A binder for this site on the bacterial Killer protein faced a mixed chemical problem. The largely helical surface placed small alanine and serine side chains beside tryptophan and leucines, with charges of both signs nearby, so nonpolar patches had to be covered without stranding polar groups. The candidate was a 125-residue nanobody (VHH). Every structure and binding effect described here was computed rather than measured.

Target sequence: MIGTFRSKALKRLWDKAQEKGIKGDHLGRVKAILSMLAAADALKDLNVPGFYLHSLPGRKPVRHSMRITGNWRITFEWSEGAADKIDYEDYH

Starting nanobody: DVQLVESGGGLVQPGGSLRLSCAASGRPVSILANGWFRQAPGKAREFVVAISIRGSTKDAVSLEGRFTISRDNAKNTVYLQINSLRPEDTAVYYCASAYLFKLGLFGNPSNIDYWGQGTLVTVSS

This is the structural model for those sequences.
């Protein structure tokens, strides 16, 4: 399920369908990932081929990543069936 | 991509019932908001009913609860049950899907990501 957002752009998309602050070629993928987070009851439900779910090393609490394109990710914490502190990040 | 194919339209008598099906492919219906619109001749396409990713529903108040949406995730299919059919329900019915998180946004056709080709329902007078 969707809990909380770190990214204001993702929160506006989630709450209001407002696309500002999200790259146009990312929109379809971002929407799909957020829909997966909304539908999931457990972290394993997000282990979908092509989305590259993995845990980020060295983070406390543990953060997870799903791939948008290139170095861009949606990242989040997972606890009690919900994704929290959901963010939209460019990783190197 | 998502493809939506409606079936189950036809000629029905006033007071009758009809069940429409919308078979989806490309993505699970469980990660999309799903719904139905209709378009009568010479009228704008209008919202009928939607179901959210988590299973909550919202219908058009003017339809007085005669239209019920359901979803079968195993068959990747969305259904529309139409009861107490009236001649004014005659329209082409369209299945719709969107990456929408608030069902209040589904009523605006510009927010819909995927449309079916439609199935005609005719209620005899």
């Amino acid at each position: 399920m969707i809990g909380t957002f770190r990214s204001k752009a993702l929160k506006r998309l989630w709450d209001k369908a407002q696309e500002k602050g999200i790259k146009g070629d990312h929109l379809g993928r971002v929407k799909a990932i957020l829909s997966m987070l909304a539908a999931a009851d457990a972290l394993k439900d997000l282990n979908v081929p092509g989305f590259y779910l993995h845990s980020l090393p060295g983070r406390k609490p543990v953060r997870h990543s799903m791939r948008i394109t290139g170095n861009w990710r949606i990242t989040f914490e997972w606890s009690e069936g919900a994704a929290d502190k959901i963010d939209y990040e460019d990783y190197h | 991509d998502v493809q939506l194919v409606e079936s189950g339209g036809g000629l029905v008598q006033p007071g009758g019932s009809l069940r429409l099906s919308c078979a989806a492919s490309g993505r699970p219906v469980s990660i999309l908001a799903n719904g139905w619109f209709r378009q009568a001749p010479g009228k704008a396409r209008e919202f009928v009913v939607a179901i959210s990713i988590r299973g909550s529903t919202k219908d058009a108040v003017s339809l007085e609860g005669r239209f019920t949406i359901s979803r079968d995730n195993a068959k990747n299919t969305v259904y529309l049950q139409i009861n107490s059919l009236r001649p004014e329900d005659t329209a082409v019915y369209y299945c719709a899907s969107a990456y929408l998180f608030k069902l209040g946004l589904f009523g605006n056709p510009s927010n819909i990501d995927y449309w079916g080709q439609g199935t005609l329902v005719t209620v005899s007078s």

Residues were numbered sequentially along each chain, not by an antibody scheme. Each step altered the parent sequence, the best design up to that point, and was compared with it.

The first step, p.Leu105Met in CDR3, ranked lower. Leucine had rested against target Lys16, and methionine kept that contact while also reaching Ala17. However, binder Ile53 lost its packing on target Ala38, which may have offset the extra reach.

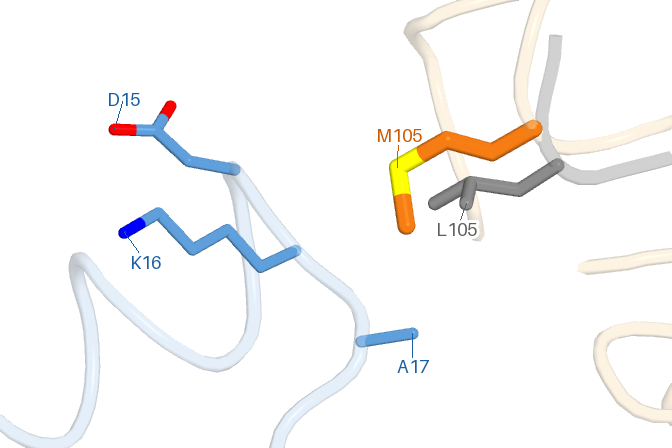
The p.Leu105Met replacement, with the old side chain gray, the new one orange, and target Asp15, Lys16 and Ala17 blue. Dashes in these pictures mark polar contacts in a single prediction; a bond that most other predictions lack is treated as absent in the text.

With p.Tyr99Lys in CDR3, the nanobody was predicted to bind much more weakly. The tyrosine had lain against target Lys31, Ala32 and Ser35, whereas the variant could not be placed reliably. Losing a broad ring against the helix was a plausible cause.

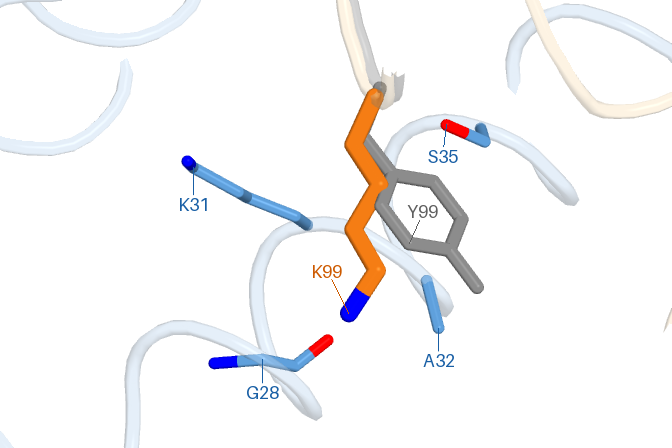
The p.Tyr99Lys variant laid onto the parent pose, beside target Lys31, Ala32 and Ser35.

The replacement p.Leu105His scored far below the parent sequence. No dependable binding arrangement emerged, but a rigid, polar imidazole may have suited the hydrocarbon stem of target Lys16 less well than leucine did.

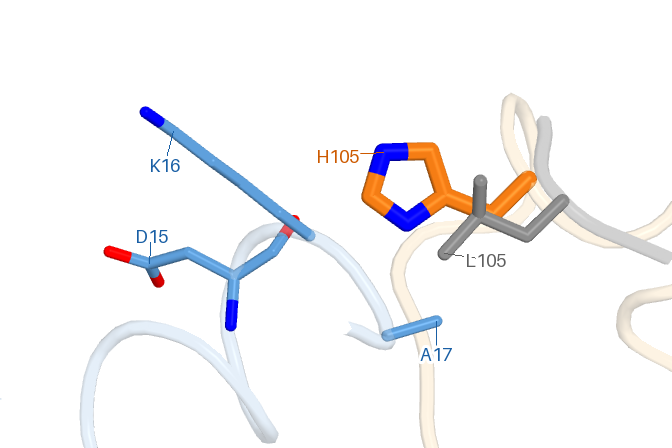
The p.Leu105His site with target Asp15, Lys16 and Ala17.

In CDR2, p.Ile53Lys was predicted to be strongly deleterious. Isoleucine had covered target Ser35, Ala38 and Ala39, a patch offering little compensation for a buried charge. That explanation remained an inference, since the variant's placement was uncertain.

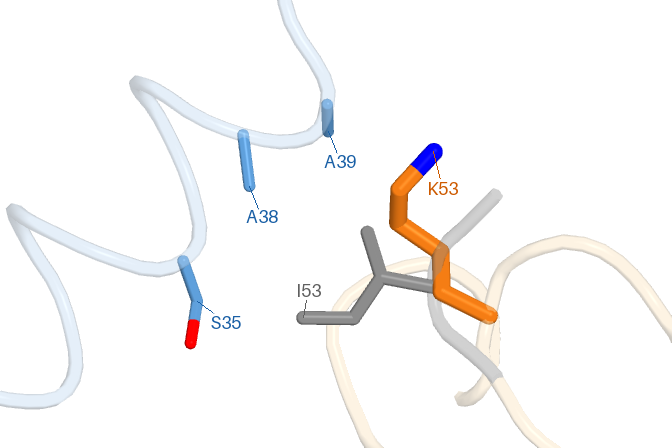
The p.Ile53Lys site with target Ser35, Ala38 and Ala39.

Next, p.Tyr99Glu ranked far lower. Glutamate might in principle have paired with target Lys31, yet no reliable complex formed in the model. With both charges disfavored here, the tyrosine's packing surface seemed the likelier requirement.

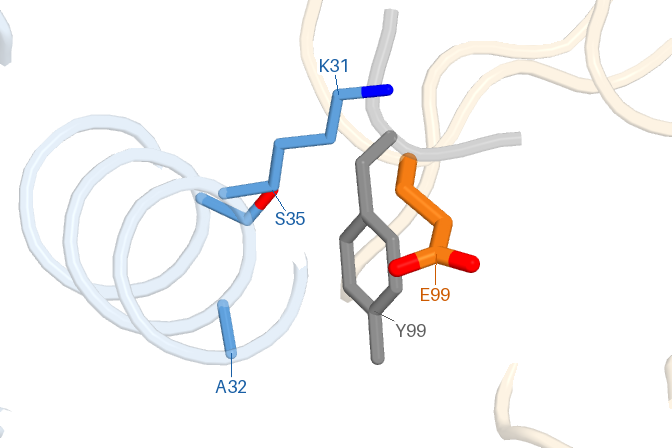
Target Lys31, Ala32 and Ser35 around p.Tyr99Glu.

The CDR3 variant p.Phe101Val was predicted to bind more weakly. Phenylalanine had fitted against target Leu13, Trp14, Leu34 and Ser35. Valine, apparently too short, held no persistent contact, and neighboring binder Lys102 also came away from target Asp15.

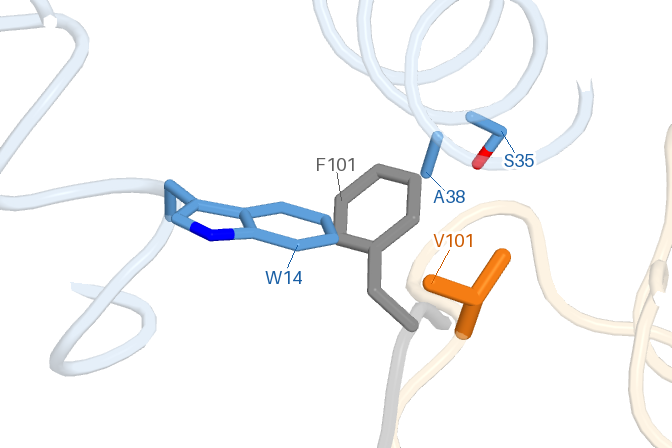
The p.Phe101Val site, with the old binder laid onto the new pose, near target Trp14, Ser35 and Ala38.

In the same loop, p.Leu100Pro scored below the parent sequence. Leucine had only grazed target Ala17, while proline packed against Trp14 and Ser35, and binder Ile53 lost its own contact with that serine. Proline's constrained backbone may have shifted the fit at a net cost.

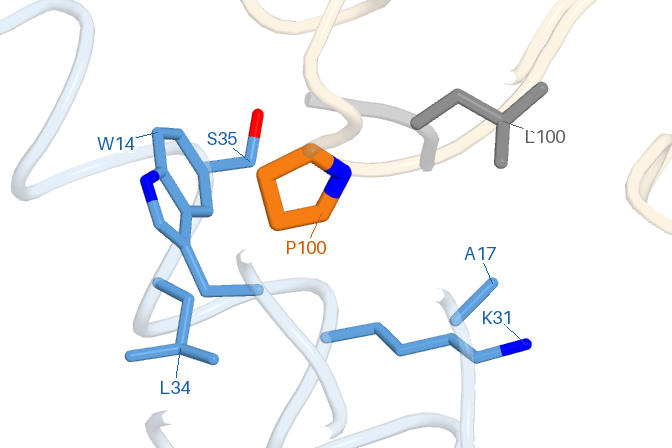
The p.Leu100Pro site with target Trp14, Ala17 and Ser35.

A large predicted loss of binding followed p.Lys102Asp in CDR3. Lysine had lain against target Asp15, so the replacement would have brought like charges together. Repulsion was a reasonable explanation, although no trustworthy pose was available to show it.

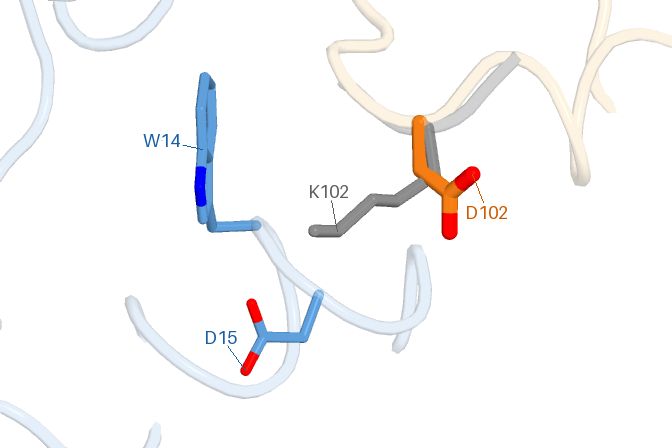
The p.Lys102Asp variant laid onto the parent pose, beside target Trp14 and Asp15.

At the same position, p.Lys102Asn was predicted to be roughly neutral and was not retained. Asparagine only brushed target Asp15, and the backbone hydrogen bond between binder Ile31 and target Ser35 disappeared. Avoiding a negative charge at position 102 therefore appeared to matter more than supplying a positive one.

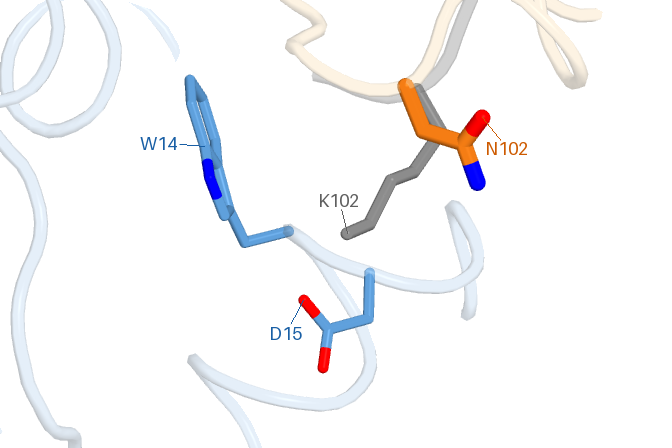
Target Trp14 and Asp15 beside p.Lys102Asn.

The CDR1 replacement p.Arg27Val ranked far higher, and this variant became the parent sequence. Arginine had made only marginal contact with target Ala32 and Phe51. Valine made no lasting contact, and binder Ile31 lost its backbone hydrogen bond to target Ser35, so the contacts did not explain the gain. Removing a flexible, unpaired charge from the interface rim, or altering the loop's shape, may have helped.

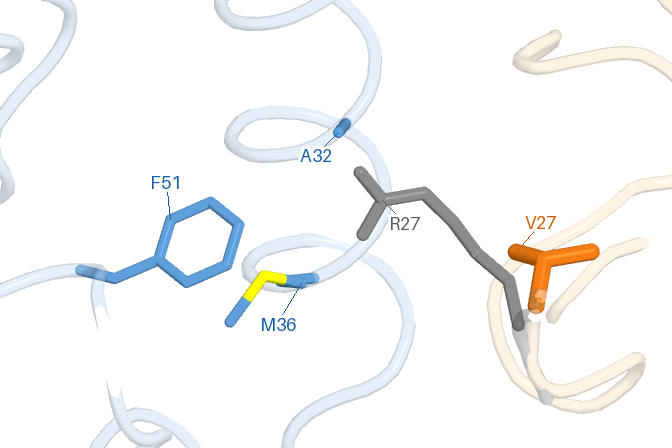
The p.Arg27Val site with target Ala32, Met36 and Phe51.

On that background, p.Ile31Leu in CDR1 was predicted to bind more tightly and was also carried forward. In the parent sequence, isoleucine had packed only against target Met36. Leucine kept that contact, packed against Ser35 and restored the backbone hydrogen bond to it, while binder Phe101 regained contact with target Leu34 and Ser35. Moving the side-chain branch away from the backbone seemingly let both loops settle against the helix.

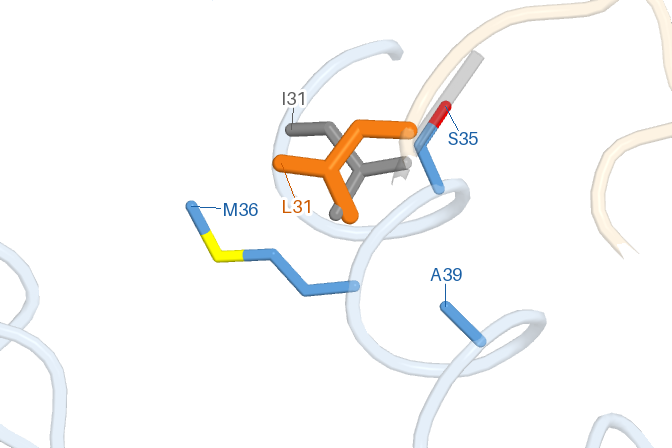
Target Ser35, Met36 and Ala39 around p.Ile31Leu.

The next step, p.Arg54Ile in CDR2, scored far below the new parent sequence. Arginine had packed against target Met1, hydrogen-bonded to the backbone of Ala38 and Ala39, and formed a salt bridge with Asp41. An isoleucine side chain could supply none of these polar interactions, which probably explained why the variant found no convincing pose.

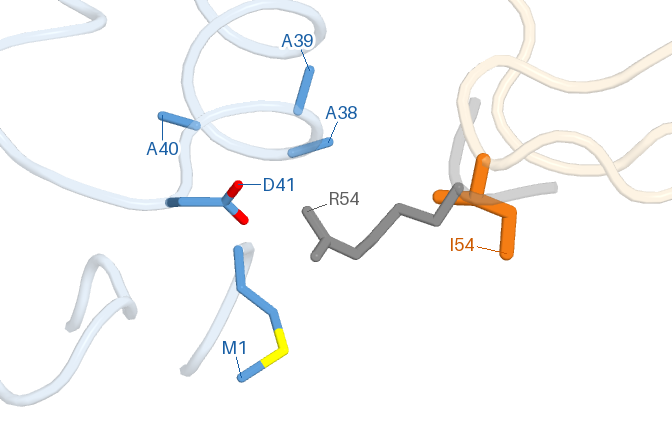
The p.Arg54Ile site with target Met1, Ala38, Ala39 and Asp41.

Back in CDR3, p.Leu100His was predicted to be strongly deleterious. Where leucine had skimmed target Ala17, histidine packed against Leu13, Trp14 and Lys31 and made a backbone hydrogen bond to Ser35. Binder Lys102 also gained a salt bridge with target Asp15. However, binder Leu31 lost its packing on target Ser35, and binder Phe101 left both Leu34 and Ser35. As with proline, new contacts at position 100 seemed to displace more valuable ones.

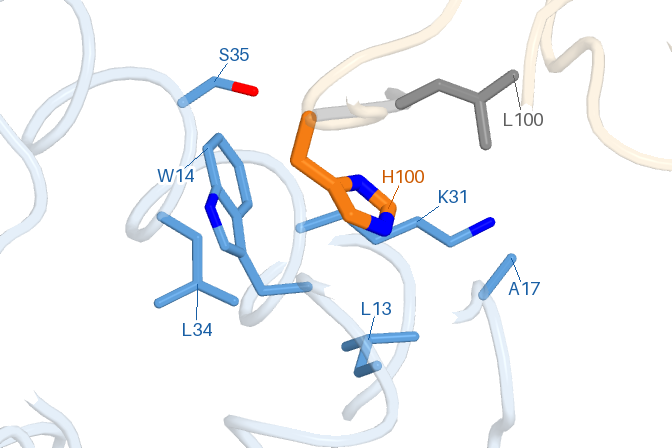
Target Leu13, Trp14, Lys31 and Ser35 around p.Leu100His.

The variant carrying p.Phe101Pro ranked far lower. Proline kept the contact with target Trp14 but not those with Leu34 and Ser35. Binder Ile53 and Lys102 also lost their packing on target Ala38 and Asp15, respectively. Together with the valine result, this suggested that the large ring helped seat the surrounding interface.

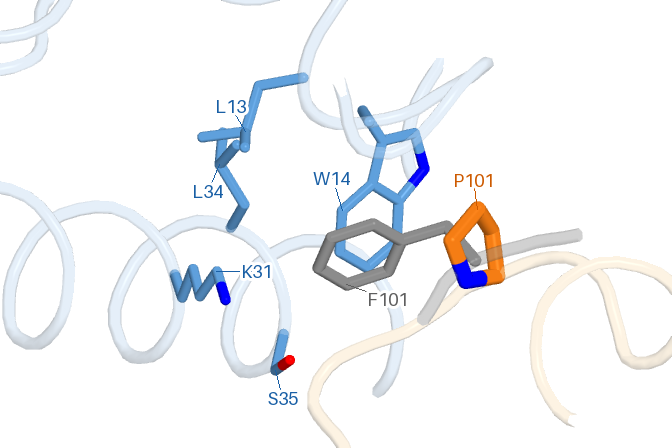
The p.Phe101Pro site with target Trp14, Leu34 and Ser35.

Much weaker binding was predicted for p.Ile53Leu in CDR2. Leucine retained target Ser35 but lost Ala38 and Ala39. Adjacent binder Arg54 gave up its packing on target Met1, its hydrogen bond to Ala39 and its salt bridge with Asp41. Hydrophobicity alone was apparently insufficient, and isoleucine's shape may have both fitted the alanines and positioned the arginine.

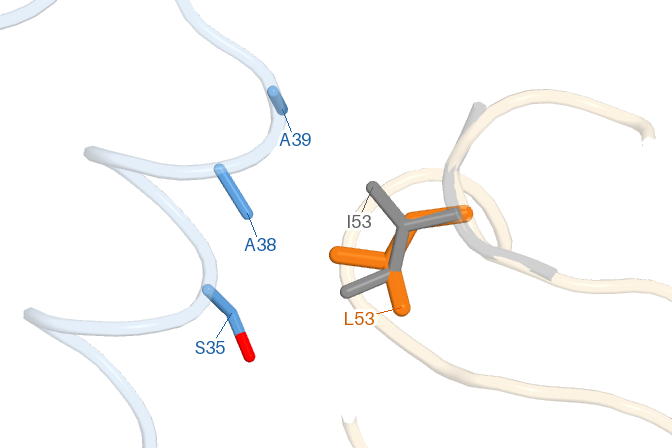
Target Ser35, Ala38 and Ala39 around p.Ile53Leu.

The CDR3 replacement p.Asn111Arg scored far below the parent sequence. Asparagine had scarcely reached target Ala17, and the variant's pose was unresolved, so the contacts offered no explanation. A bulky cation near target Lys16 was one possible liability.

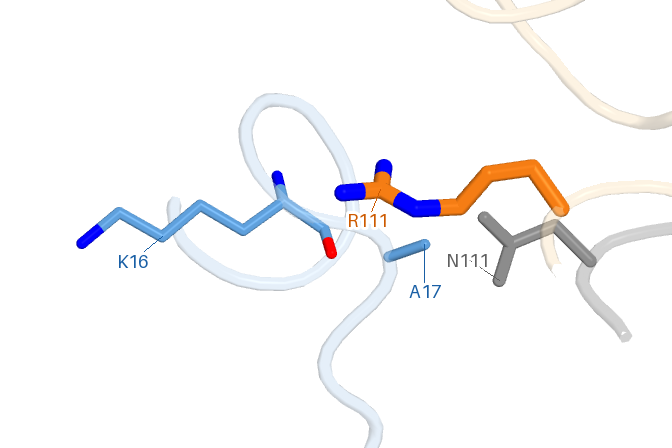
The p.Asn111Arg site with target Lys16 and Ala17.

The best design overall combined p.Arg27Val and p.Ile31Leu. It ranked far higher than the starting nanobody, and its interface was predicted with confidence.

Final nanobody: DVQLVESGGGLVQPGGSLRLSCAASGVPVSLLANGWFRQAPGKAREFVVAISIRGSTKDAVSLEGRFTISRDNAKNTVYLQINSLRPEDTAVYYCASAYLFKLGLFGNPSNIDYWGQGTLVTVSS

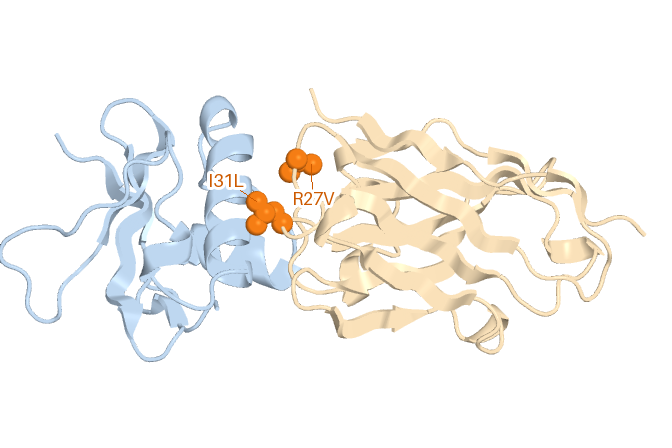
The whole final complex, with the target pale blue, the binder pale orange, and the side chains of Val27 and Leu31 as orange spheres.

The predictions favored a binder that surrounded target Ser35 with well-fitted aliphatic and aromatic side chains: leucine at binder position 31, beta-branched isoleucine at 53, and rings at 99 and 101. Around this center, binder Arg54 paired with target Asp41 and the nearby backbone, binder Leu105 rested on target Lys16, and binder Asp113, which was never varied, paired with target Lys31. At the binder's rim, valine was preferred to arginine at 27, and position 102 accepted lysine or neutral asparagine.

The predictions disfavored charge at binder positions 53 and 99, an acid at 102, smaller residues at 101, loss of the arginine at 54, methionine or histidine at 105, and arginine at 111. They also favored leaving Leu100 lightly engaged, since added contacts there came with a loss of established packing on target Ser35.